Mutating a minibinder against a DUF2071 protein

The target was a DUF2071 domain-containing protein from Mycobacteriaceae.

Target sequence: MVLTLDAVYEAHGGLPYWSQLSALELTMSVKGLLFTAKGITPLIQAHLTVDTRLPRVVLHDFPTPGHSAVFDGARGVEVRDTGGRVLQARARPREAFGSWRRTLRWDVLDFTYFCGYAMWNYMTLPFLLDNPAVRVTAVGQESATGVTRVRAEFPSTLPTHSATQDFYFERSGRLLRHDYTAEVVGPWARAAHLCGSYRQFGGLWVPTRRRVYPRGPRRHPLPRPTLVAIDIHDVRPVASAGASPVSRGDPPNRW

Starting binder: MSLKELLLLMKKEFIENIDDDDDDDDDEMIEAFKKIFKKLADDDDDVFRFKSEQFIYIYEQKRRR

A model of the two together, with the target as the first chain:
Amino acid sequence: MVLTLDAVYEAHGGLPYWSQLSALELTMSVKGLLFTAKGITPLIQAHLTVDTRLPRVVLHDFPTPGHSAVFDGARGVEVRDTGGRVLQARARPREAFGSWRRTLRWDVLDFTYFCGYAMWNYMTLPFLLDNPAVRVTAVGQESATGVTRVRAEFPSTLPTHSATQDFYFERSGRLLRHDYTAEVVGPWARAAHLCGSYRQFGGLWVPTRRRVYPRGPRRHPLPRPTLVAIDIHDVRPVASAGASPVSRGDPPNRW
Amino acid sequence: MSLKELLLLMKKEFIENIDDDDDDDDDEMIEAFKKIFKKLADDDDDVFRFKSEQFIYIYEQKRRR
């Protein structure tokens, strides 16, 4: 049986439902040895707003209660105080990575950029693969398990880990594993990102357990160390108020 | 865990899982390790320098022509 991208989208809630959304409000925890190595404290109960259309994420009550950090793919990153006043900002945050300081240690804006674009990717995938600027090809199927490996080529205009990324889908269409190089970390940061513990939130099926391991020889995930560990606690899909004025954004079917 | 310790662990696990098959991607990964090890070895950490060089030597002995 040949897995299609439409079957992948259906397994996660479907493109019609996705197109009705403007944002995801989520709570999560984030930790891992990558962050320890960069001097970043684990997040235990982070509240994020993830835009479903544009690469934009708000980290609420971060880095301090009452403050917020904003990732915006077009405008860069910033930290705001309780009143919305910008305290720190960096217009082209990706260009700064690779410096000696960011090799050894990340600041709040570095983390805001990394976490922001990464969570935008993770929470909009697999639907992000429907973007016409993303070229997708099937590159293999494992006959014993029915797992399909898919390769995506991302344009430089989308904030993401690397231009070429692989996705492993179960026969059901669920994302099992996401492979990339975290280029802002370094060319050595080749990842095998495992997804599991799917739960339903509204019309979406979301992997609530994400574990990132180094990608070893011949693409085999290494069993250790755990570079990044993400646990999703809750997701609230937010319906679009400003969606397309034509009802094509209001599909007749549900999943 | 520091960046140096993380990198040494990742390299150790990588080397321990290499098989005999020729793979250009494995060579690229080792080159990436060499570059970051060289960058980090510019300080006076002789233990780190020794461990990073030792692993590179082991990989080169296992490599097929």

All structures and binding outcomes here were predicted by computation, with no measurements behind them.

Round 1 made L6Q, E13D, D23G and L40F in the binder. L6 had rested on target L33, P225 and L227, E13 had paired with target R224, D23 had grazed target R218, and L40 had touched target W100. The variant was predicted to bind far worse and could not be placed reliably. A polar glutamine in a hydrophobic patch may have contributed.

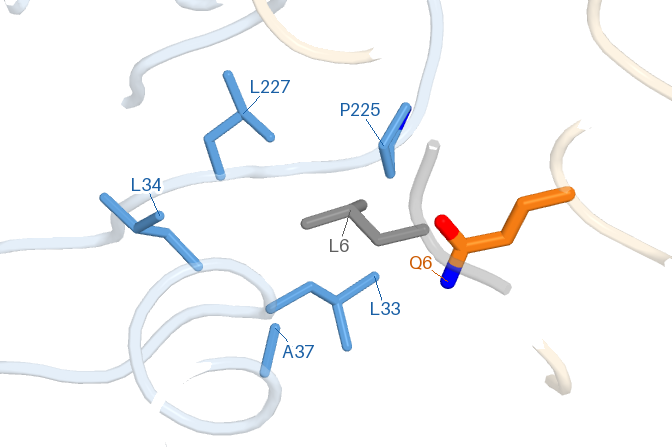
L6Q overlaid on the earlier pose near target L33, P225 and L227, with the old side chain gray, the new orange and target residues blue. The close-ups each come from a single predicted structure, whose polar contacts are dashed; a bond that most other predictions lack is treated as absent in the text.

Round 2 tried I18L, D19V, A32Q and K39D. On the target, I18 had touched P217, D19 had paired with R218, and A32 had met P187 and W188. K39 had lain against target W100, hydrogen bonding to T103 and the G98 backbone. Predicted binding was much worse, with no dependable pose. Losing either the salt bridge or the lysine's bonds could explain this.

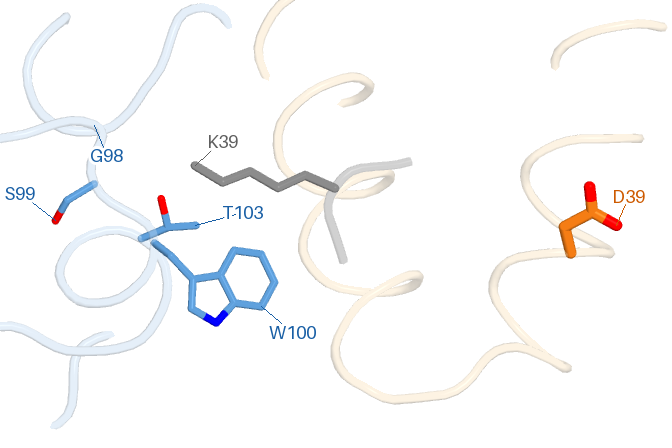
K39D overlaid near target G98, W100 and T103.

Round 3 changed only that lysine, with K39I. This alone was predicted to bind far worse and left the pose uncertain. Isoleucine offers hydrophobic surface but has no amino group, so the lysine's reach and hydrogen bonds probably mattered.

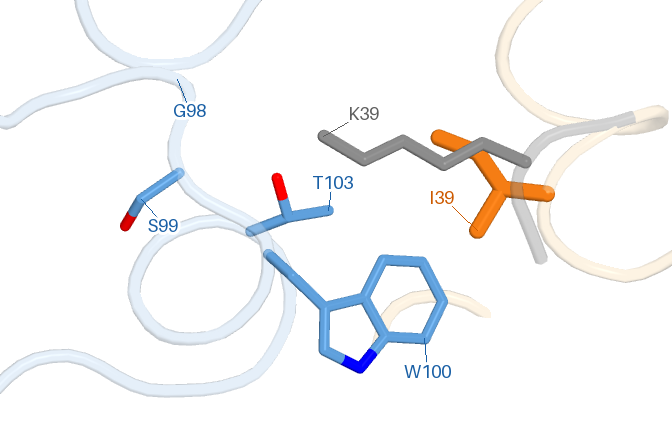
K39I overlaid near target G98, W100 and T103.

Round 4 combined D21N, I36R, K39S and L40F. D21 had formed a salt bridge with target R218, I36 had leaned on target W188, and the other two had met target W100. The variant was predicted to bind much worse, without a settled pose. Serine was probably too short to replace lysine, though its effect was not isolated.

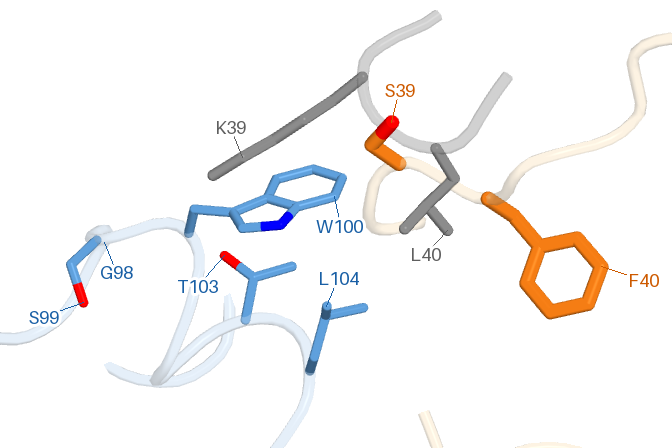
K39S and L40F overlaid near target G98, W100 and T103.

Round 5 introduced L3H, D19E, D23T and K39Y. L3 had nestled against target A37, T103 and W188, both aspartates had faced target R218, and K39 had bonded to target G98 and T103. Binding was predicted to be far worse, and no clear pose emerged. A rigid tyrosine may have been unable to reproduce the flexible lysine's bonds.

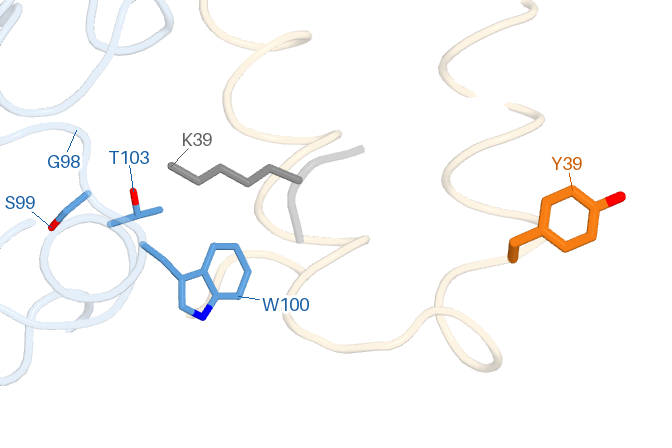
K39Y overlaid near target G98, W100 and T103.

Round 6 made S2E, I36L and K39T, at positions that had brushed target A37 and contacted target W188 and W100, respectively. It too was predicted to bind far worse, with its placement unresolved. Given round 3, losing the lysine may have been enough.

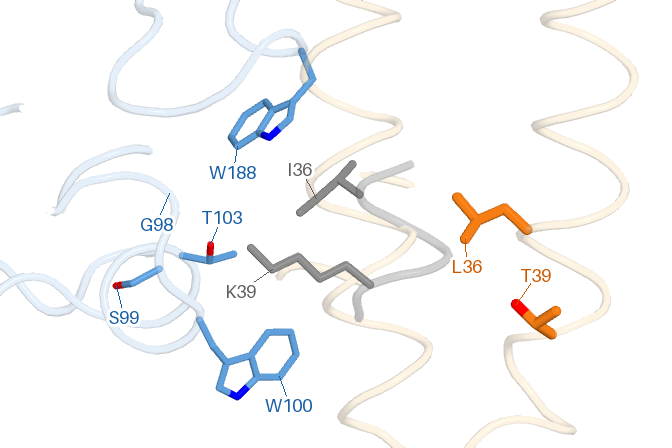
K39T and I36L overlaid near target W100, T103 and W188.

Round 7 made M29Q in the binder's second helix, where methionine had lain against target W188 and R190. The variant was predicted to bind better and replaced the start as the best design so far. Q29 still touched R190 and now hydrogen bonded to it and to the W188 backbone, while binder F33 gained contact with W188. An amide of similar length apparently satisfied polar groups that methionine could only cover.

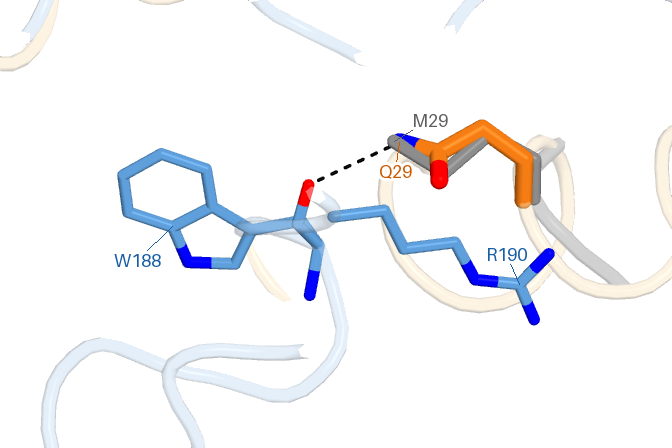
M29Q beside target W188 and R190.

Round 8 added L3M, D22A, F33Y and D46K. L3 had touched target A37, T103 and W188, F33 had touched W188, and neither aspartate had a lasting contact. Predicted binding was better, and all four were kept. M3 met target A37, K38, L104 and W188, and Y33 stayed on W188. Binder M10 reached target L227 and binder D25 paired with target R190, while the E13 contact with target L222 and the A32 contact with target P187 lapsed. Flexible methionine may have fitted better, but no mutation could be credited alone.

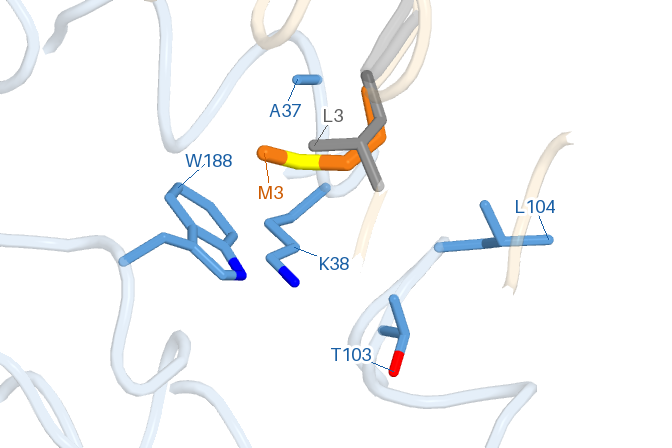
L3M among target A37, K38, T103, L104 and W188.

Round 9 tested N17D, D21Y, D26N and D43E. On the target, N17 had touched L222, D21 had paired with R218, D26 had met P217 and bonded to the R218 backbone, and D43 had skimmed W100. The result was predicted to bind far worse and had no trustworthy pose. Removing two negative charges near R218 was a plausible cause.

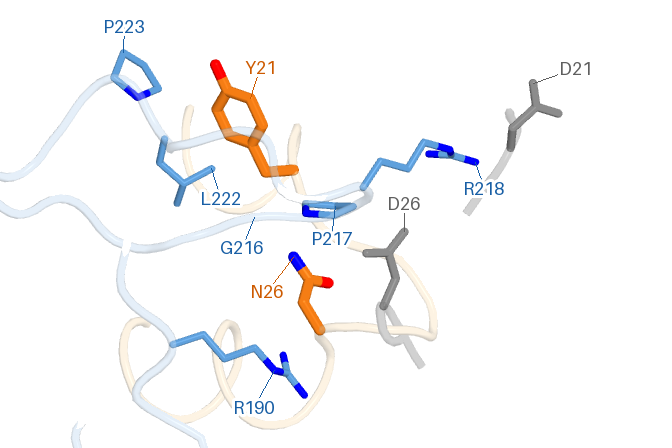
D26N and D21Y near target R190, P217 and R218.

Round 10 made L9R, E13H and Q29Y. L9 had covered target P225, E13 had paired with target R224, and Q29 had bonded to target W188 and R190. Modelled binding was much worse, and the pose was doubtful. Arginine may have been repelled by R224 once its acidic partner was gone, and tyrosine may have disrupted the glutamine's bonds.

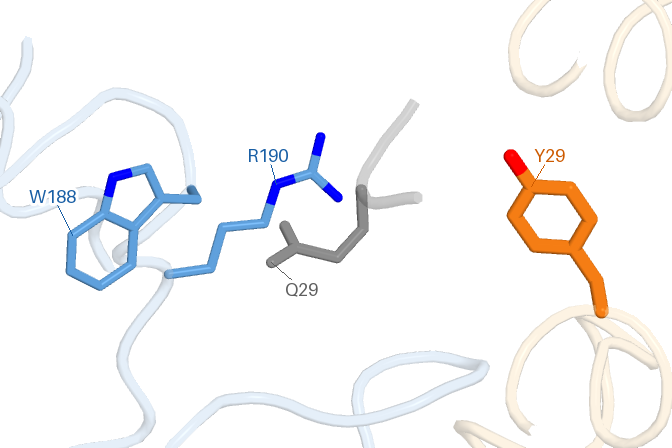
Q29Y overlaid near target W188 and R190.

Round 11 combined E13K, F14D, N17R and D25S. E13 and D25 had paired with target R224 and R190, F14 had covered target G216 and P217, and N17 had touched target L222. The variant was predicted to bind far worse, in a different pose. K13 had no stable partner, D14 and R17 only grazed target E142 and R149, and S25 hydrogen bonded to R190. Added positive charge and a lost ring probably disfavored the original, arginine-rich site.

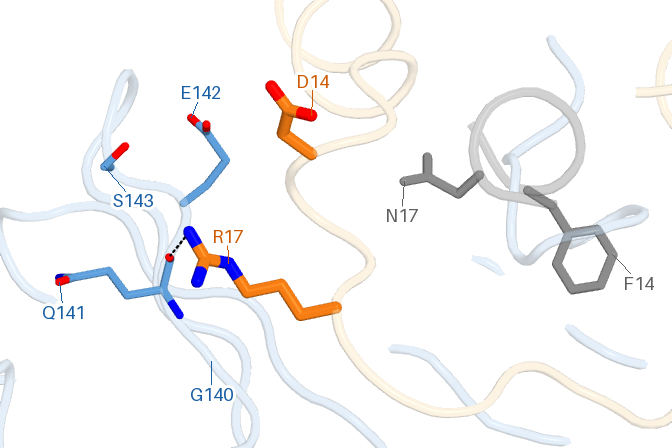
F14D and N17R near target Q141 and E142, with the old binder laid onto the new pose.

Round 12 tried S2T, N17Y and I18A, where the old residues had brushed target A37 and touched target L222 and P217, respectively. It was predicted to bind about equally well and was not kept. T2 and A18 preserved the old contacts, while Y17 spread over target P217, L222 and P223. The larger ring and smaller alanine may have offset each other.

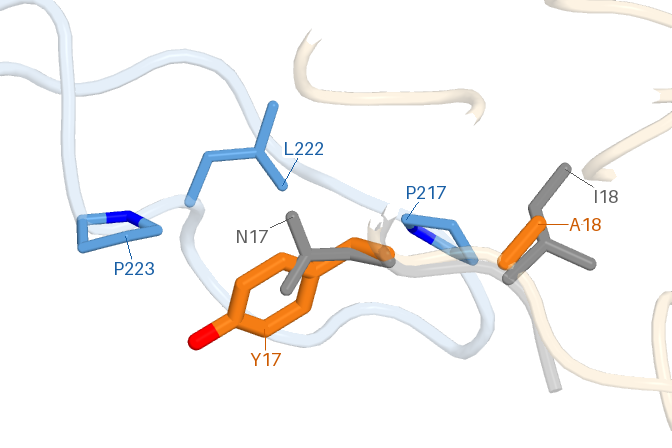
N17Y and I18A beside target P217, L222 and P223.

Round 13 made F14Y, D21E and S52F. F14 had covered target G216 and P217, D21 had paired with target R218, and S52 had no regular contact. This variant was predicted to bind better and became the best design so far. Y14 additionally reached target L222, E21 kept the salt bridge, and F52 found no steady partner. Binder M3 lost target L104, and binder D26 loosened from target P217 and R218. The tyrosine's wider coverage may have helped, though the contacts did not settle the cause.

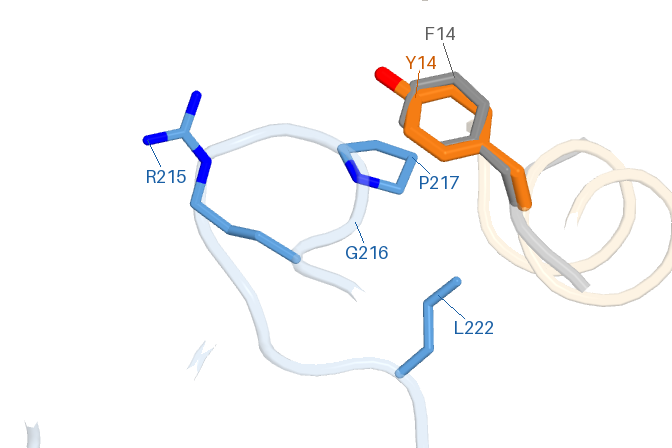
F14Y beside target G216, P217 and L222.

Round 14 introduced M1I, E13M and D26F. M1 had touched target L33, E13 had paired with target R224, and D26 had just reached target P217. Predicted binding was far worse, with no reliable placement. Methionine cannot form a salt bridge, and the earlier aspartate, histidine and lysine at position 13 may likewise have lacked the reach or charge for it.

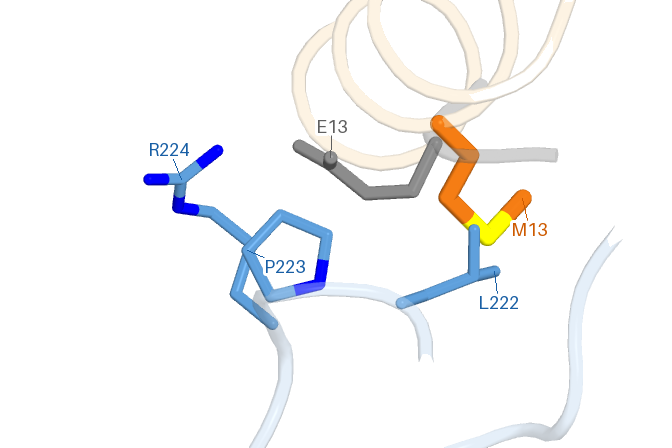
E13M overlaid near target L222, P223 and R224.

Round 15 made L6F, D19N, E21A and Q29P. L6 had sat among target L33, A37, P225 and L227, both acids had paired with target R218, and Q29 had bonded to target W188 and R190. The design was predicted to bind much worse and lacked a clear pose. Crowding by phenylalanine, lost salt bridges and a helix-breaking proline were all possible causes.

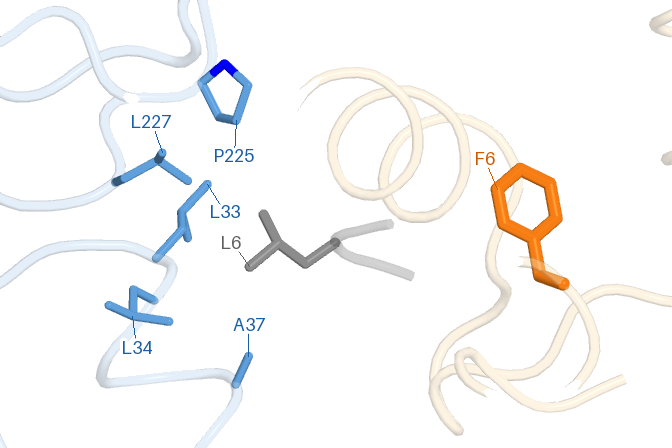
L6F overlaid near target L33, A37, P225 and L227.

Round 16 combined N17D, Q29S, I36F and K39L. N17 had touched target L222, Q29 and I36 had engaged target W188, and K39 had bonded to target G98 and T103. Binding was predicted to be far worse, and the pose was uncertain. Shortening Q29 and removing the lysine's amino group probably cost hydrogen bonds at both sites.

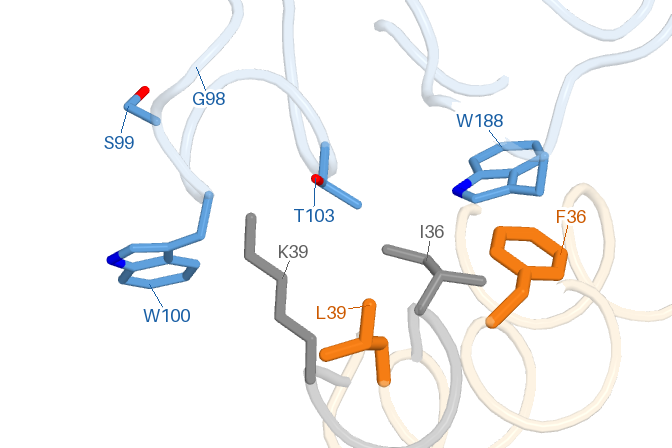
K39L and I36F near target W100, T103 and W188.

Round 17 made N17Y alone, replacing the asparagine that touched target L222. The variant was predicted to bind far worse and could not be placed with confidence. Tyrosine had been tolerated in round 12, alongside S2T and I18A and before F14Y. Perhaps it now competed for room with binder I18 or Y14, though no contacts established this.

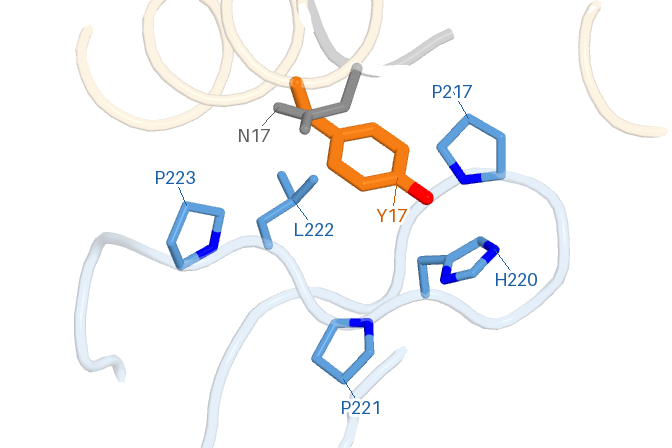
N17Y near target P217, L222 and P223.

The best design overall came from round 13 and carried L3M, F14Y, D21E, D22A, M29Q, F33Y, D46K and S52F. It was predicted to bind far better than the start, with a confidently modelled interface.

Final binder: MSMKELLLLMKKEYIENIDDEADDDDDEQIEAYKKIFKKLADDDDKVFRFKFEQFIYIYEQKRRR

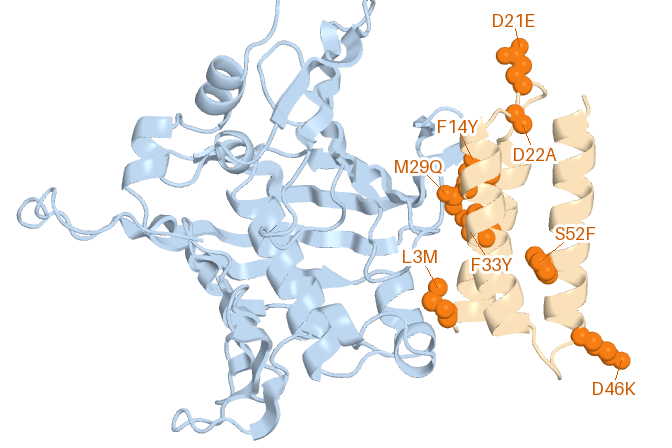
The final complex, with the target pale blue, the binder pale orange and side chains that differ from the start as orange spheres.

Against this target, the predictions favored hydrophobic side chains at binder positions 1, 3, 6, 7, 9 and 10, covering target L33, W188, P225 and L227. They also favored an aromatic ring at position 14 over target G216 and P217, with binder A32, Y33 and I36 around target W188 and binder L40 on target W100. Acids matched the target's arginines: E13 with R224, D19 and E21 with R218, and D25 and E28 with R190.

The clearest preferences, each supported by a single mutation, were for hydrogen-bonding glutamine at binder position 29 and lysine at 39. The predictions argued against replacing that lysine or placing tyrosine at 17 alongside Y14 and I18. Less directly, since those mutations came in groups, they argued against removing the paired acids or putting polar and charged residues on the hydrophobic face.